The starting design is a helical minibinder of 70 residues that lies against helices and a neighbouring loop of its target, cob(I)yrinic acid a,c-diamide adenosyltransferase from Thermoprotei.

Target sequence: MKREHRGDDGFTDIARGRYPKDSPVVELVGELDELVAVLGLVRAVVERDNVLRDLGLELRKHQQLLMRIAGYVALGGEMSSVKPPIDDELVRSVEEEVECIWSRLKPMRKFLVPKGPLEAALMNYARTVCRRVERRAVKLFRDGYIAPPVYKYLNRLSDLLFVYTRYIHHLAGSGEEYLE

Starting binder: GKEEYNKVREALLKSEAYKEMKEKGLHSVYVDAYLDNNGDIEKTAKDLMKSFPKMTEEQAKKIVEEIKAN

Computed backbone of the complex, before any changes:
Amino acid sequence: MKREHRGDDGFTDIARGRYPKDSPVVELVGELDELVAVLGLVRAVVERDNVLRDLGLELRKHQQLLMRIAGYVALGGEMSSVKPPIDDELVRSVEEEVECIWSRLKPMRKFLVPKGPLEAALMNYARTVCRRVERRAVKLFRDGYIAPPVYKYLNRLSDLLFVYTRYIHHLAGSGEEYLE
Amino acid sequence: GKEEYNKVREALLKSEAYKEMKEKGLHSVYVDAYLDNNGDIEKTAKDLMKSFPKMTEEQAKKIVEEIKAN
Repeated sequence: MKREHRGDDGFTDIARGRYPKDSPVVELVGELDELVAVLGLVRAVVERDNVLRDLGLELRKHQQLLMRIAGYVALGGEMSSVKPPIDDELVRSVEEEVECIWSRLKPMRKFLVPKGPLEAALMNYARTVCRRVERRAVKLFRDGYIAPPVYKYLNRLSDLLFVYTRYIHHLAGSGEEYLE
Repeated sequence: GKEEYNKVREALLKSEAYKEMKEKGLHSVYVDAYLDNNGDIEKTAKDLMKSFPKMTEEQAKKIVEEIKAN
């Protein structure tokens, strides 16, 4: 049950209590919130399809991780006693999943043009939001506020969302479109 | 189709060899490999080992055999 002023802004409210609204911390927490929301949209469409629904289970895991990252960032990151929620082993597991799925995909001949089905288009949109989150995190990472595995995870997550986009085309048999 | 996909997926989830694996990956990779190779044990096992380099031939064959047995 949501309260109008508190339930909607969880970690954002915590960050606002510690930092100016325009600080890199508040901006990153807000962008993580957006990514989690966009992943929710992707889940809404992939979970309706019996073939694609397992991707929804994976996205749920990443939503959990991203929310833990938002909390870590909001509470002070490496400047606090809060442990980073991502370690090197988790980053390696994401890298391995990227390679695993890549092994099921045909080589790319050229750059891809984003298109449907809706599930692939939304997954690719989530990828672009994830890339923006990574760009927002750069300064905080360089300043030592964000632990290296947390930053690396954000980078690898965008790779994962890209291969998930291509894998949806593969599973759906919908084909891919190339830049001509 | 989707019905065949779901049958193979359910058979995979019952596999003890699959359940024993530390890192499973996406179910759809296994189902995809199985259907792409028409359930051939040797071909499917080799296909899975490409997707999962840490998987041994023995593990891969056991999983495929258990999918086939249902």

All structures and binding outcomes here are computer predictions, not measurements.

At the centre, binder Leu26 nestles among target Asp54, Leu55, Glu58, Ile101 and Tyr167, while binder Val29 rests against target Cys100 and Arg104. To one side, binder Lys2 and Arg9 form salt bridges with target Asp49 and Asp54, respectively. To the other, binder Asp32, Asp36 and Asp47 all pair with target Arg104. Each design below mutates the best binder so far, called the template.

Following Leu26Trp/His27Tyr/Val29Asp, the complex shows severely impaired predicted binding. The binder can no longer be placed reliably, so its new contacts are unknown. Tryptophan may be too large for the Leu26 site, and aspartate may bury a charge where valine met target Cys100, but neither effect can be separated from the change at position 27. The starting design remains the template.

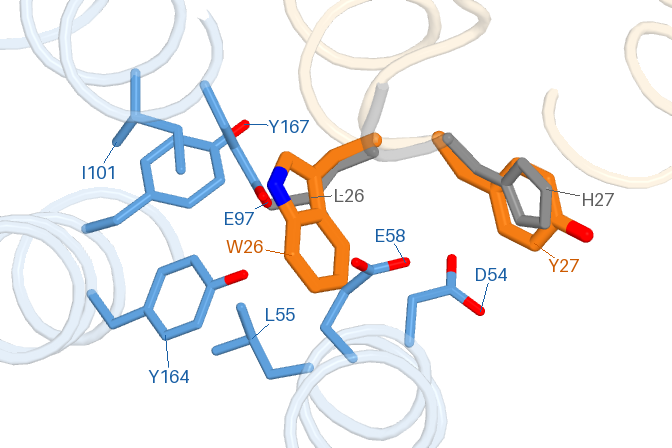
Leu26Trp and His27Tyr laid onto the earlier pose, with old side chains gray, new ones orange, and target residues including Asp54, Ile101 and Tyr167 blue. Each close-up shows one of several predicted models, with close polar atoms joined by dashes; the text follows the consensus of the predictions, so the two can differ.

With Asn6Ala/His27Ile/Val31Ile, the binder is predicted to hold the target far more firmly. Ile27 gives up histidine's hydrogen bond to target Asp54 but still leans on that residue, Ile31 just reaches it, and Ala6 drops a faint contact with target Asn50. Binder Tyr5 gains a hydrogen bond to Asp54, while binder Ser28 and Val29 lose hydrogen bonds to target Tyr167. Better nonpolar packing may outweigh the lost bonds, though no single mutation can be credited. This becomes the template.

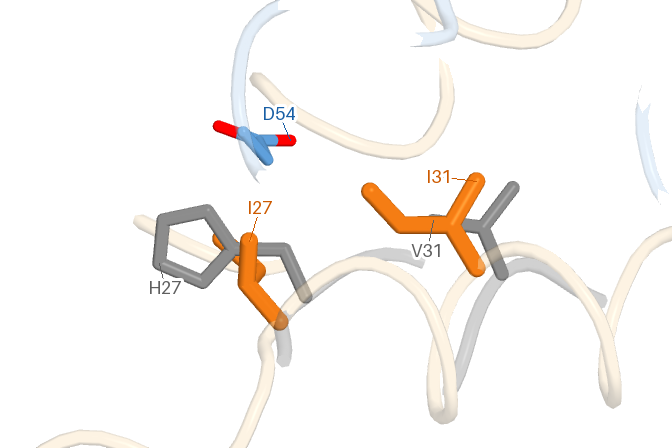
His27Ile and Val31Ile beside target Asp54.

Basically, Tyr5Val/Lys50Tyr/Phe52Gly pushes predicted binding sharply downward. In the template, Tyr5 touches target Asn50, Val51 and Asp54, Lys50 lies against target Ser103, and Phe52 covers target Cys100. The variant has no dependable bound arrangement, plausibly because it removes aromatic rings from both flanks of the interface, and it is set aside.

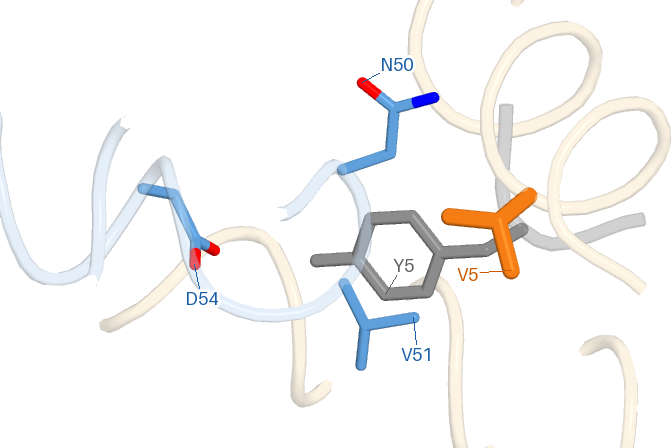
Tyr5Val with target Asn50, Val51 and Asp54.

Under Glu65Lys/Glu66Asp, the computed affinity hardly moves. Both positions lie in the binder's last helix and make no lasting contact with the target before or after, which probably explains why even a charge reversal is tolerated. Binder Lys54 comes near the like charge of target Arg92 without evident cost. The template stays.

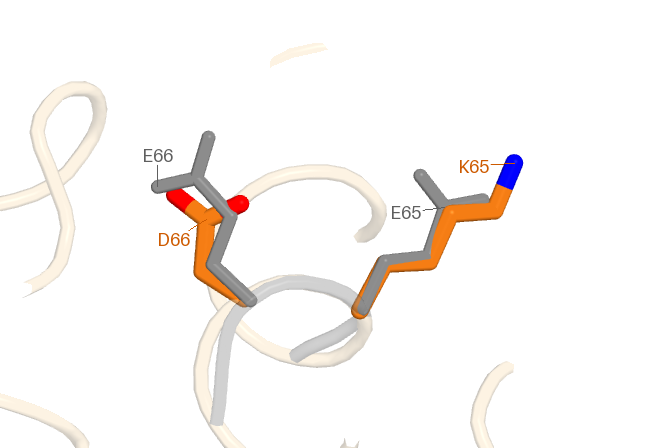
Glu65Lys and Glu66Asp, with no target residue near enough to draw.

By the model's reckoning, the Gly1Ser/Asp36Ser variant is a stronger binder than the template. Position 1 stays clear of the target, while Ser36 replaces a salt bridge to target Arg104 with a hydrogen bond. Binder Ser28 and Val29 also recover their hydrogen bonds to target Tyr167. With binder Asp32 and Asp47 already pairing with the arginine, a small neutral partner may suit it better than another acid, although Ser1 could contribute. Both mutations are carried forward.

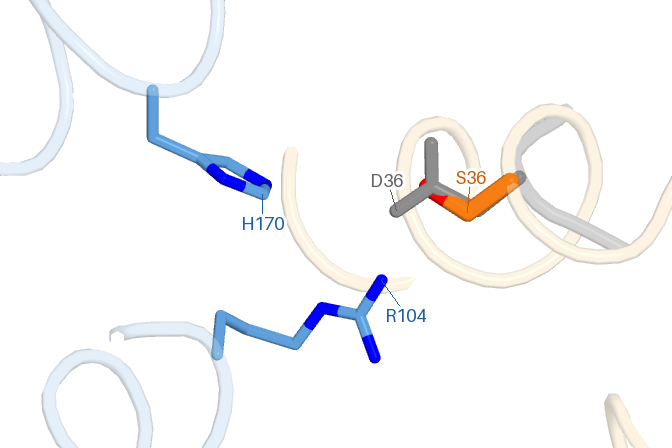
Asp36Ser with target Arg104 and His170.

It would seem that Lys2Leu/Phe52Met/Lys54Arg leaves predicted affinity much lower. Leu2 touches target Asn50 but cannot keep lysine's salt bridge to target Asp49. Met52 still meets target Cys100, and Arg54 pairs with target Glu96 while approaching the positive charge of target Arg92. The missing Asp49 bridge and the missing aromatic ring are both reasonable suspects. The template is unchanged.

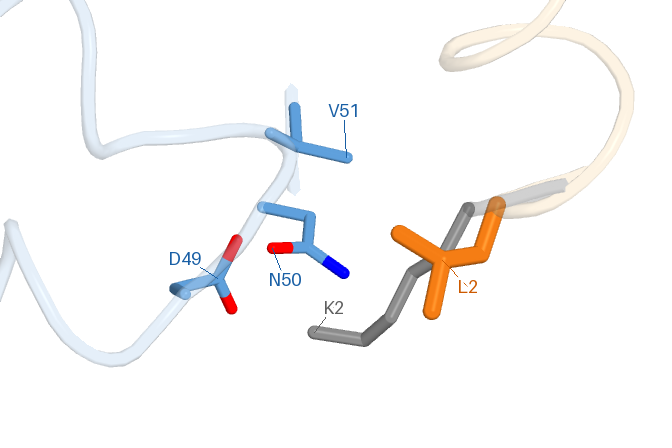
Lys2Leu with target Asp49, Asn50 and Val51.

Following Tyr5Ile/Ile27Tyr/Lys50Leu, the modelled complex shows greatly impaired binding. Ile5 retains only the contact with target Val51, and Leu50 merely grazes target Ser103. Tyr27 adds hydrogen bonds to target Asn50 and Asp54, yet binder Arg9 loses its bridge to Asp54 and binder Val29 comes away from target Arg104. The larger ring may unsettle its neighbours. Notice that new hydrogen bonds need not mean a better design; this one is dropped.

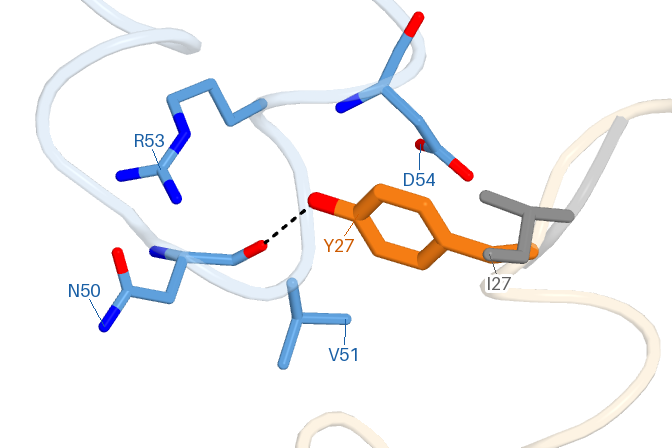
Ile27Tyr with target Asn50, Val51, Arg53 and Asp54.

With Val29Phe/Asp32Glu, the binder is expected to hold the target much less firmly. Phe29 extends its packing to target Ile101 and Tyr167, while Glu32 hydrogen-bonds to target Tyr167 and His170 but loses the salt bridge to target Arg104. The backbone hydrogen bonds from binder positions 28 and 29 to Tyr167 also disappear. Larger side chains probably keep this closely fitted helix from seating as before, and neither is kept.

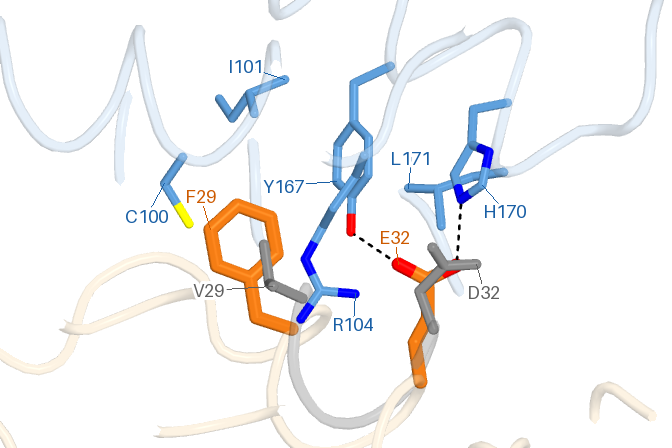
Val29Phe and Asp32Glu among target Cys100, Ile101, Arg104, Tyr167, His170 and Leu171.

Leu26Trp/Val29Tyr/Ser36Ala basically pushes computed binding far downward. No trustworthy placement emerges. Alanine cannot supply serine's side-chain hydrogen bond to target Arg104, but the likelier trouble is forcing large rings into the central sites of binder Leu26 and Val29. That inference agrees with the earlier losses involving these positions. The template stands.

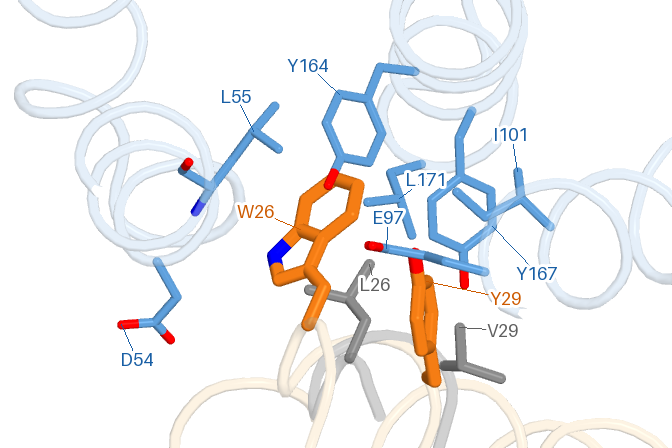
Leu26Trp and Val29Tyr with target residues including Leu55, Ile101 and Tyr167.

Under Glu23Met/Ala33Asp/Asp47Asn, the predicted affinity moves steeply downward. Met23 removes a charge near target Glu89 and Glu96 and touches target Ser93. Asp33 gains a salt bridge to target Arg104 as Asn47 loses one. That looks like a fair trade, so these contacts alone do not explain the drop. The centre may be disturbed, since binder Leu26 parts from target Ile101 and binder Ser28 loses contacts with target Tyr167. The mutations are discarded.

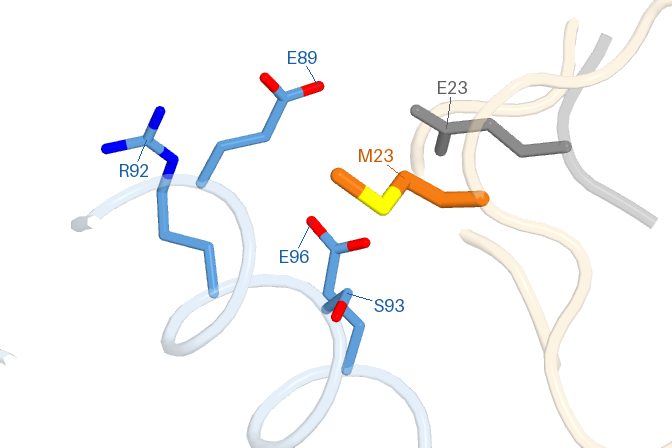
Glu23Met with target Glu89, Arg92, Ser93 and Glu96.

By the model's reckoning, the Tyr5Val/Phe52Tyr/Lys54Leu variant is a far weaker binder than the template. Val5 still touches target Asn50 and Val51 but offers no hydrogen bond to target Asp54. Tyr52 stays on target Cys100, and Leu54 makes no lasting contact. Binder Lys2, though unchanged, loses its bridge to target Asp49, so perhaps the Tyr5 ring helps position the first helix. The template is retained.

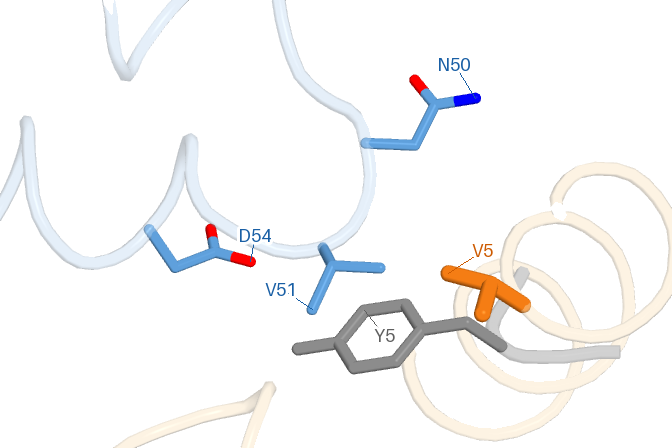
Tyr5Val beside target Asn50, Val51 and Asp54.

It would seem that Asp32Tyr/Ser51Asp/Lys54Gln leaves modelled affinity far lower. How this variant would sit is uncertain. In the template, Asp32 links target Arg104, His170 and Leu171, and Ser51 hydrogen-bonds to target Ser103, whereas Lys54 only brushes target Glu96. Replacing the compact, well-connected acid with a bulky neutral ring is a plausible cause. Nothing is carried forward.

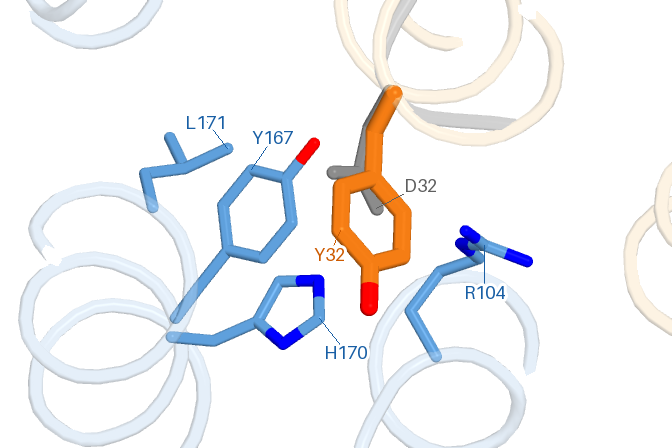
Asp32Tyr laid onto the earlier pose, with target Arg104, Tyr167, His170 and Leu171.

Following Lys2Arg/Ala69Ser, the complex shows essentially unchanged predicted binding. Arg2 keeps the salt bridge to target Asp49 while giving up lysine's contacts with target Asn50 and Val51, and position 69 stays off the interface. Set beside the design containing Leu2, this suggests that positive charge matters more at position 2 than exact shape. The template keeps its lysine and alanine.

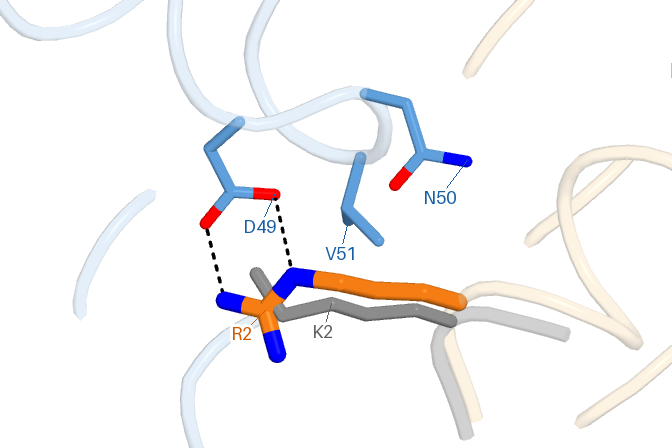
Lys2Arg with target Asp49, Asn50 and Val51.

With Asp32Tyr/Phe52Val, the binder is predicted to grip the target far less firmly. The model settles on no convincing complex. Tyrosine again removes the charge that pairs with target Arg104, and valine offers less surface than phenylalanine for covering target Cys100. Either could account for the loss, and the template stays.

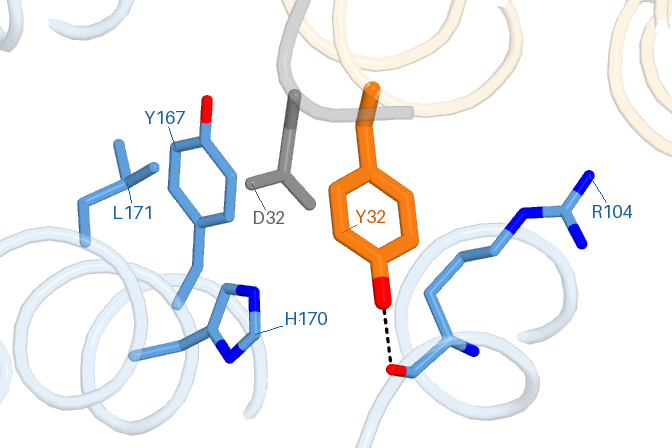
Asp32Tyr with target Arg104, Tyr167, His170 and Leu171.

Basically, Asp32Glu/Ser51Asp sends expected binding a long way down. There is no reliable structure to inspect. Glutamate preserves the charge at binder position 32, but its earlier failure to bridge to target Arg104 suggests that length matters too. Asp51 also adds an acid close to binder Asp47, where a neutral hydroxyl served target Ser103. Neither mutation is adopted.

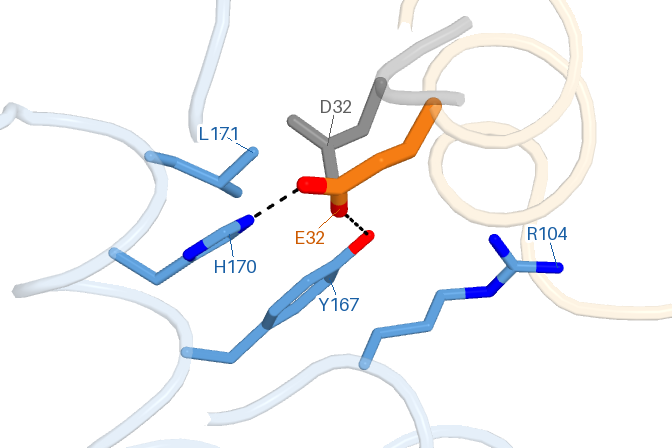
Asp32Glu with target Arg104, Tyr167, His170 and Leu171.

Under Arg9Lys/Asp47Glu, the computed affinity stays about where it was. Lys9 keeps the salt bridge to target Asp54 and Glu47 keeps the one to target Arg104, so these positions seem to accept a different side chain of the same charge. Hydrogen bonds from binder Tyr5 and Ser36 vanish at no clear cost, which suggests that their loss alone does not explain earlier declines. The template is not replaced.

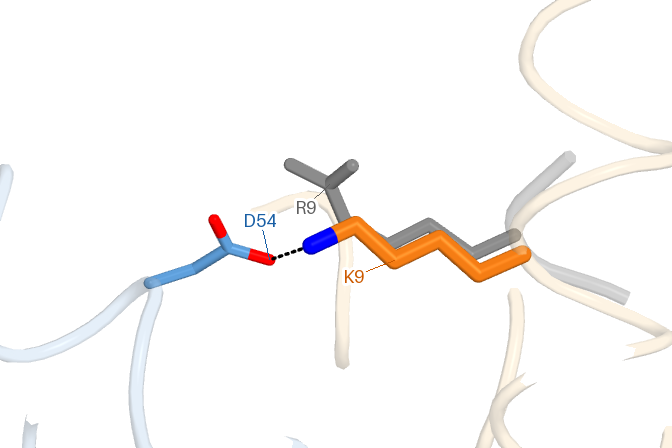
Arg9Lys beside target Asp54.

The best design overall carries Gly1Ser/Asn6Ala/His27Ile/Val31Ile/Asp36Ser. It is predicted to bind far better than the start, with a confidently modelled interface.

Final binder: SKEEYAKVREALLKSEAYKEMKEKGLISVYIDAYLSNNGDIEKTAKDLMKSFPKMTEEQAKKIVEEIKAN

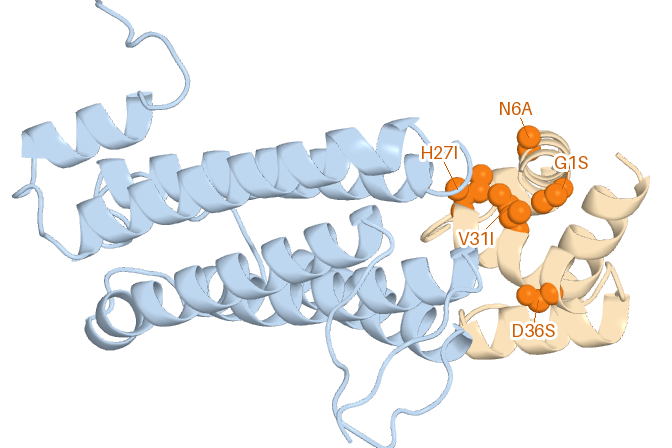
The whole final complex, with the target pale blue, the binder pale orange and side chains that differ from the start as orange spheres.

The predictions favor a centre of modestly sized binder side chains: Leu26 against target Leu55, Ile101 and Tyr167, Ile27 against target Asp54, Ser28 bonded to Tyr167, and Val29 against target Cys100 and Arg104. Around that arginine, they favor a short acid at binder position 32, either acid at 47 and a neutral serine at 36. On one flank, they favor positive charges at binder positions 2 and 9 for target Asp49 and Asp54, with Tyr5 between them. On the other, the best design keeps Phe52 on target Cys100, and Lys50 and Ser51 at target Ser103.

The changes to avoid are large rings at binder positions 26, 27, 29 and 32, an acid at 29 or 51, a longer acid at 32, loss of charge at 2 or 47, and replacement of Tyr5 or Phe52. Each appears only alongside other mutations, so these are inferences from patterns across designs. In general, the predictions reward preserving the central fit and its flanking salt bridges more than adding bulk or extra contacts.